Designing a nanobody against a NIPSNAP domain-containing protein

How does a binder grip a surface where charged and oily groups lie side by side? This site on a NIPSNAP domain-containing protein spans helices and a strand, and it mixes arginines and glutamates with aromatic rings. A nanobody has to cover the nonpolar parts while supplying partners for the polar groups it takes away from water.

Target sequence: MITIHLRYTIDPEQLDVFEDYARRWMGLVERFGGEHHGYFLPEESDNDEAFALFTFPSLAEYERYRRAAESDDDCAAAYRLARDTGCIRRYERRFQRPLFPRSSASRRSLAGAEADRGQLD

Starting nanobody: QVQLVETGGGLVQTGGSLRLSCKASGRTFGLDIMGWFRQAPGKERDFVAKINLFLGRPTYADSVKGRFTISRDNASNMVYLLMNNLKPEDTAVYYCAAVQNFDVDNVSPDDYDYWGQGTQVTVSS

Predicted structure:
Amino acid sequence: MITIHLRYTIDPEQLDVFEDYARRWMGLVERFGGEHHGYFLPEESDNDEAFALFTFPSLAEYERYRRAAESDDDCAAAYRLARDTGCIRRYERRFQRPLFPRSSASRRSLAGAEADRGQLD
Amino acid sequence: QVQLVETGGGLVQTGGSLRLSCKASGRTFGLDIMGWFRQAPGKERDFVAKINLFLGRPTYADSVKGRFTISRDNASNMVYLLMNNLKPEDTAVYYCAAVQNFDVDNVSPDDYDYWGQGTQVTVSS
Repeated sequence: MITIHLRYTIDPEQLDVFEDYARRWMGLVERFGGEHHGYFLPEESDNDEAFALFTFPSLAEYERYRRAAESDDDCAAAYRLARDTGCIRRYERRFQRPLFPRSSASRRSLAGAEADRGQLD
Repeated sequence: QVQLVETGGGLVQTGGSLRLSCKASGRTFGLDIMGWFRQAPGKERDFVAKINLFLGRPTYADSVKGRFTISRDNASNMVYLLMNNLKPEDTAVYYCAAVQNFDVDNVSPDDYDYWGQGTQVTVSS
């Protein structure tokens, strides 16, 4: 599994435009077989930073998504929104191995099988 | 790794046109910007144009605005530089360059991680 970590510097006067961009991409990533973990917007810190995280089964699946997105009308519309407004000033993309917390159900079942559940997924 | 290969250079008369092509290959999934630089003999590499591969936003050096157009082809991992109304001062080796991450201000050669071997453009008077 591979997680894509995006760090954005946005125009703080266009947070509403960036939110529209973000909501489109949360749906679009999942349409193409990714799992989106959300966008994280400015609140109590710098007013121009945002983050996004999403995961694909492999880099090969991510590459297929990128190619498919380039010819998809809804992806094109989302990209035009950001291009035409300039709401995104900068971004950084990192490819990282995810380390997710155990589910609440898995933690409760650990009470009966603790030795077998020592590894993380 | 990423490999970048330029084609389309050559000899052209003043006022003429050329189209340069750059093919990216290898692990291209990490690229966000591709662009063109040029280097005349005895000079440093100068920024010409760049394009964001996803947003599609182009940026041009002032010296080429209105004459040059950068574009990308989604299907082929290609970036193009259409050069119109060429002048003798456009004579240079043209380099394709690429980098991960996007910044509206990335116009320095030092901001780019991957480089092609260059293609010669010669504009005769």

The structures here are computed, and every binding outcome is inferred from them rather than measured. Residues are numbered sequentially along each chain, not by an antibody scheme.

In the starting model, the nanobody's CDR1 loop reaches target L59, E63, Y91, R93 and F95. CDR2 meets target R66, Y79, R83 and Y91, while CDR3 runs along the target strand from R89 to R94. Every change is made in the nanobody, and each mutant is compared with its parent, the best design so far.

What is your best estimate: does G56S strengthen, weaken or preserve binding?

Prediction: It weakens it greatly. G56 in CDR2 only grazes target R83, yet with serine the model finds no reliable binding arrangement. So faint a contact does not explain the loss. The loop may need a backbone shape, or a tight clearance, that suits glycine.

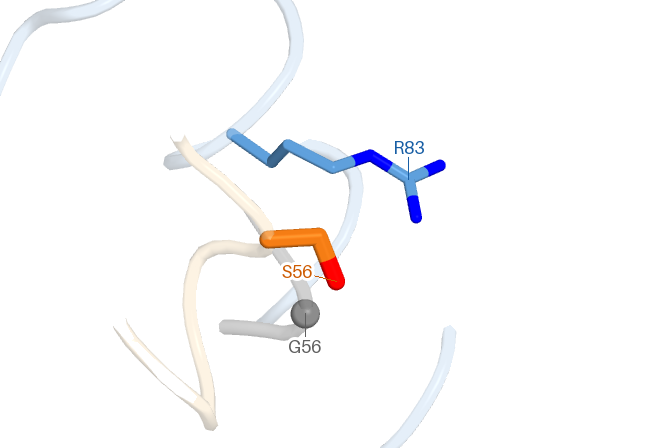
G56S beside target R83, with the old side chain in gray, the new one in orange and target residues in blue. Dashes in these pictures mark polar contacts in a single prediction; the text goes by what most predictions agree on, which may be fewer bonds.

Does F54G make the nanobody stick better to the target?

Prediction: No, it makes binding far worse. The ring of F54 in CDR2 rests against target R66 and Y79, and a flat aromatic face suits both arginine and tyrosine. Glycine removes that surface, and the complex can no longer be modelled with confidence.

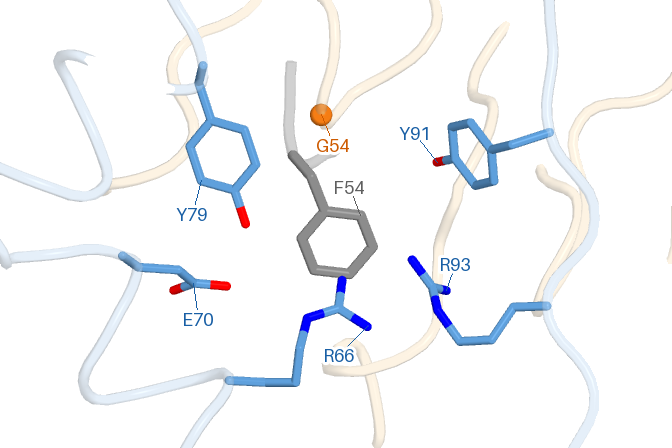
F54G with target R66, E70, Y79, Y91 and R93.

Is the G30L mutant going to bind worse?

Prediction: No, far better. G30 in CDR1 hardly reaches target F95, whereas leucine packs against its ring. The likely gain comes from covering nonpolar surface that glycine leaves open. G30L is carried forward as the new parent.

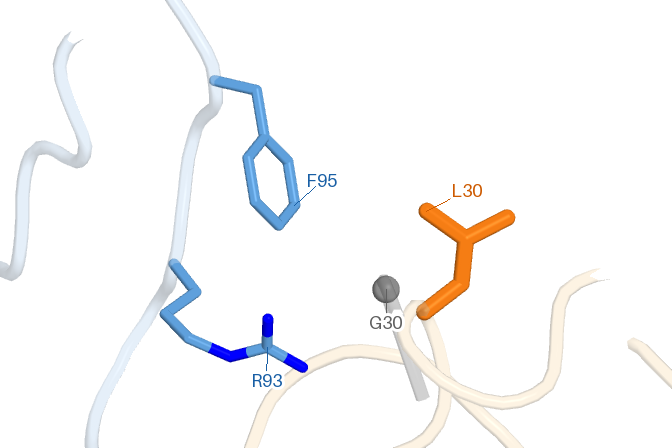
G30L with target R93 and F95.

On this parent, would you expect F54G to strengthen, weaken or preserve binding?

Prediction: It weakens it greatly again. The packing of F54 against target R66 and Y79 shrinks to a glancing contact with Y79. The added leucine in CDR1 apparently cannot make up for a missing ring in CDR2.

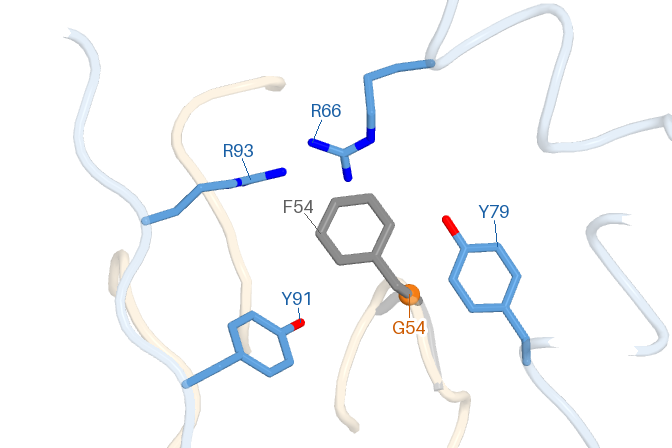
F54G in the G30L parent, with target R66, Y79, Y91 and R93.

In your view, does L55F give a tighter hold on the target?

Prediction: Yes, it improves binding. L55 in CDR2 packs only on target Y79. Phenylalanine keeps that contact and also reaches target A82, R83, I88 and Y91. The broader ring seems to fill a largely nonpolar pocket between helix and strand. L55F joins G30L in the parent.

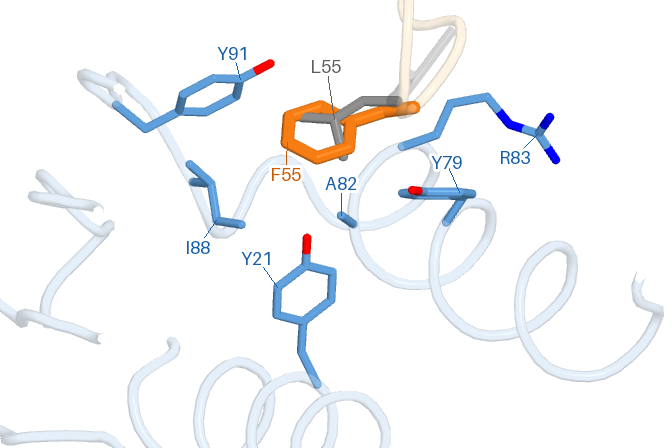
L55F with target Y21, Y79, A82, R83, I88 and Y91.

Will the Q100E mutant bind worse?

Prediction: Yes, far worse. Q100 in CDR3 forms a hydrogen bond to the backbone of target R93, while glutamate scarcely meets that residue. Nanobody F29 also trades its contact with target F95 for one with Y62. An acid may look attractive near an arginine, but the partner here is the backbone. Glutamine's amide can donate a hydrogen bond and a carboxylate cannot, which plausibly accounts for the loss.

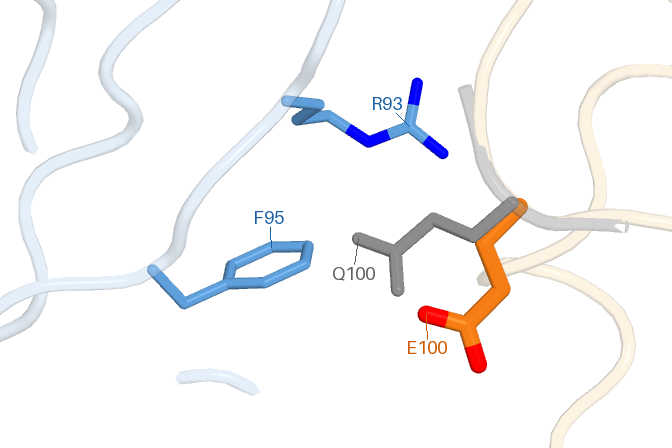
Q100E with target R93 and F95.

By your estimate, does F29P strengthen, weaken or preserve binding?

Prediction: It weakens it greatly. F29 in CDR1 packs on target L59, E63 and F95, and its backbone hydrogen-bonds to target R93. Proline lies against target E63 and R67 instead, giving up both the nonpolar patch and the hydrogen bond. New salt bridges, from nanobody R27 to target E63 and from nanobody D32 to target R66, do not compensate. Either the lost ring or proline's constraint on the backbone could be responsible.

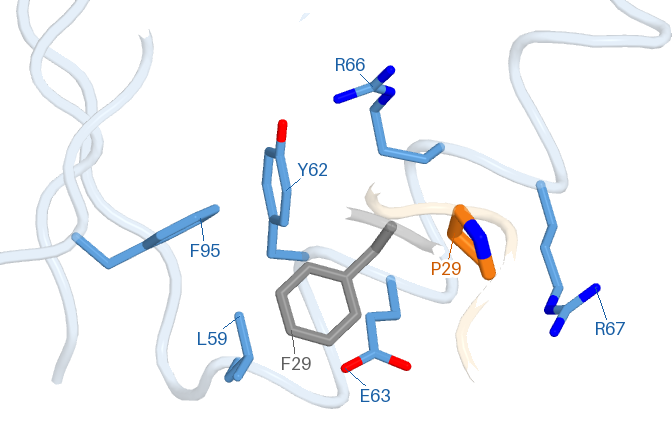
F29P with target L59, Y62, E63, R66, R67 and F95.

Does F55Y help the nanobody stick to the target?

Prediction: No, it makes binding worse. Tyrosine keeps the contacts that F55 makes with target Y79, A82, R83 and Y91, but loses I88. Its hydroxyl gains no hydrogen bond to the target, and may be too polar or too bulky for this pocket.

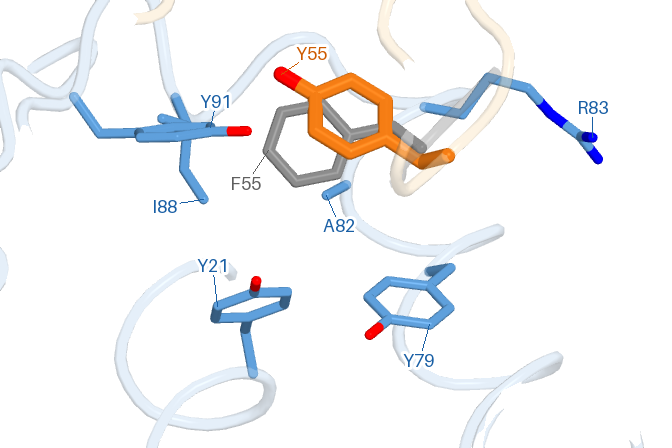
F55Y with target Y21, Y79, A82, R83, I88 and Y91.

Is the R57K mutant going to bind worse?

Prediction: No, about equally. In this parent, R57 in CDR2 leans on target R83, and lysine only brushes it. That packing appears to contribute little, at least while the side chain stays long and positive. The parent keeps arginine.

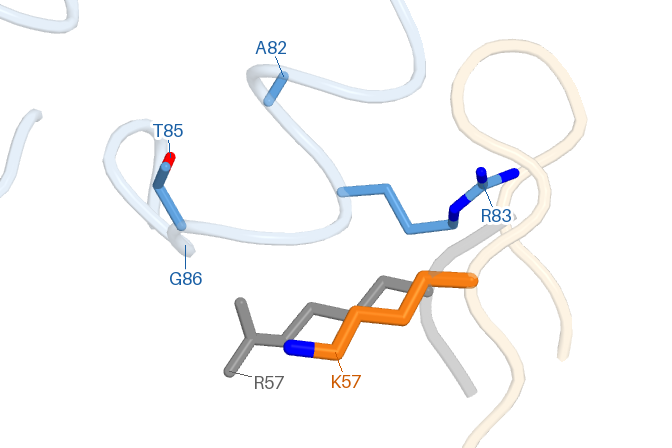
R57K with target A82, R83, T85 and G86.

What would you estimate for D32Y: stronger, weaker or unchanged binding?

Prediction: Much weaker. D32 in CDR1 packs against target Y91, hydrogen-bonds to it and forms a salt bridge with target R93. With tyrosine, no trustworthy complex emerges. A small acid suits this pair of partners, and a large neutral ring probably crowds them as well as removing the charge pairing.

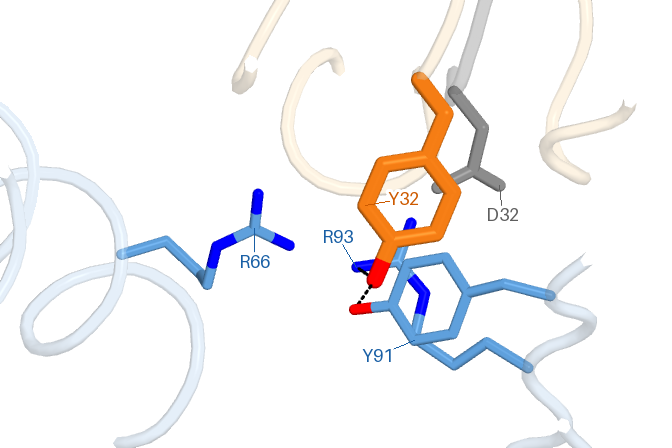
D32Y with target R66, Y91 and R93.

Does D103S make the nanobody stick better?

Prediction: No, binding stays roughly where it was. D103 in CDR3 packs on target R90 and forms a salt bridge with it. Serine keeps only the packing, while nanobody F54 gains contact with target Y91. This salt bridge looks dispensable, perhaps because water competes for both charges. The parent keeps aspartate.

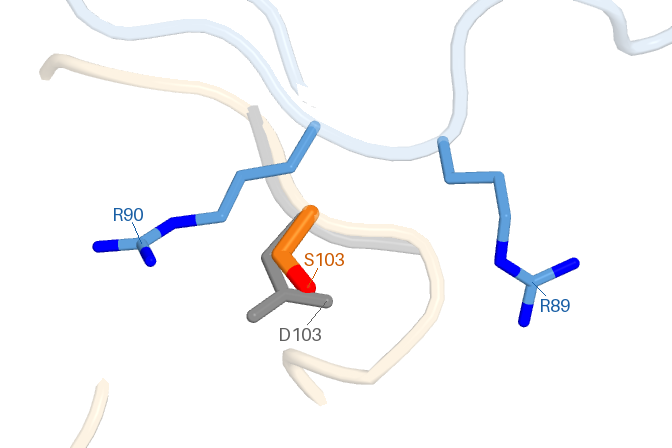
D103S with target R89 and R90.

Will the I33V mutant bind worse?

Prediction: No, better. Neither isoleucine nor valine at this CDR1 position makes lasting contact with the target. A salt bridge does appear elsewhere, between nanobody D105 in CDR3 and target R89. The smaller side chain may let the loops settle differently, though the contacts do not show how. I33V joins G30L/L55F in the parent.

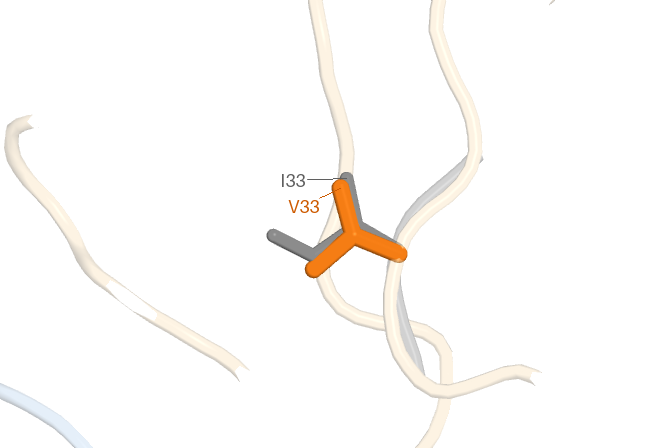
I33V, with no target residue close enough to be drawn.

Would you expect F55V to strengthen, weaken or preserve binding?

Prediction: It weakens it greatly. In this parent, F55 packs on target Y21, A82, R83, I88 and Y91. Valine reaches only the helix residues Y79, A82 and R83. The effects spread: nanobody F29 leaves target F95, and nanobody L31 and N101 lose their hydrogen bonds with target R93. Taken with leucine and tyrosine, this suggests that the pocket needs a side chain that is both large and nonpolar.

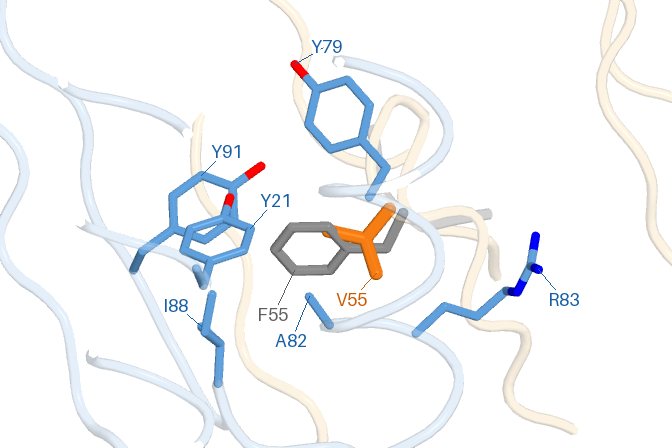
F55V with target Y21, Y79, A82, R83, I88 and Y91.

In your view, does D103P improve the hold on the target?

Prediction: No, it makes binding far worse. D103 packs on target R90 in this parent, whereas proline only skims R90 and Y91. Neighbouring V104 loses its packing and its backbone hydrogen bond with target R89, and nanobody D105 loses its salt bridge to the same arginine. A new hydrogen bond from nanobody R57 to the backbone of target I88 does not offset this. Since serine is tolerated in the earlier parent, the likely problem is that proline bends CDR3 away from the strand.

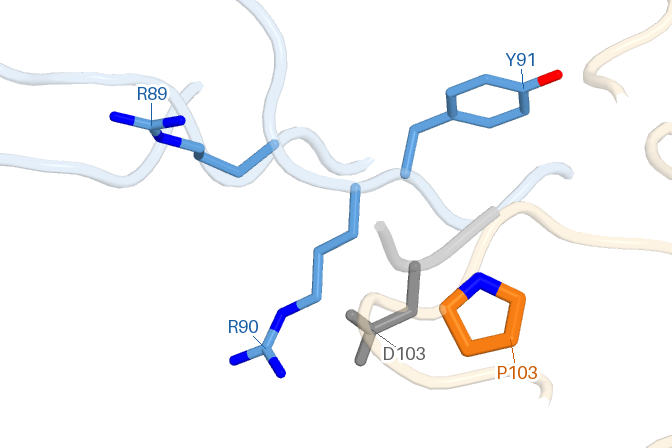
D103P with target R89, R90 and Y91.

Is the D103Y mutant going to bind worse?

Prediction: Yes, worse, though less severely than with proline. Tyrosine packs on target R90 as aspartate does, but the salt bridge from nanobody D105 to target R89 disappears. The bulky ring may nudge the loop out of place. The parent is retained.

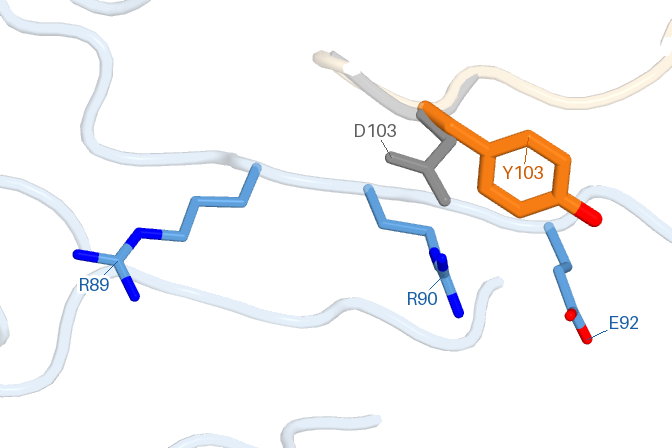
D103Y with target R89, R90 and E92.

The best design overall is G30L/I33V/L55F. It is predicted to bind far better than the starting nanobody, and its interface is modelled with confidence.

Final nanobody: QVQLVETGGGLVQTGGSLRLSCKASGRTFLLDVMGWFRQAPGKERDFVAKINLFFGRPTYADSVKGRFTISRDNASNMVYLLMNNLKPEDTAVYYCAAVQNFDVDNVSPDDYDYWGQGTQVTVSS

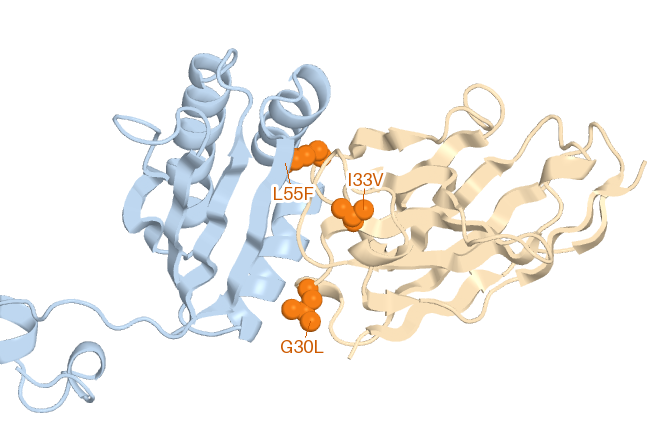
The whole final complex, with the target in pale blue, the nanobody in pale orange and side chains that differ from the start as orange spheres.

What does this target want from a binder? The predictions favor nonpolar side chains in CDR1 and CDR2: F29 and L30 around target F95, F54 against target R66 and Y79, and F55 in the pocket lined by target Y21, A82, R83, I88 and Y91. At nanobody position 55, phenylalanine is preferred to leucine, tyrosine and valine.

They also favor precise polar partners along the target strand. Nanobody D32 supplies a small acid for target Y91 and R93, and Q100 a neutral amide for the R93 backbone. Nanobody F102 and V104 pair their backbones with target Y91 and R89, and D105 adds a salt bridge to R89. Glycine at nanobody position 56 and valine at 33 are preferred despite having little or no target contact, while lysine at 57 and serine at 103 appear tolerated.

By these predictions, avoid stripping the rings from nanobody positions 54 and 55, placing proline at 29 or 103, or putting tyrosine at 32 or 103. Do not assume that an acid helps just because a target arginine is near, as the modelled loss with Q100E shows.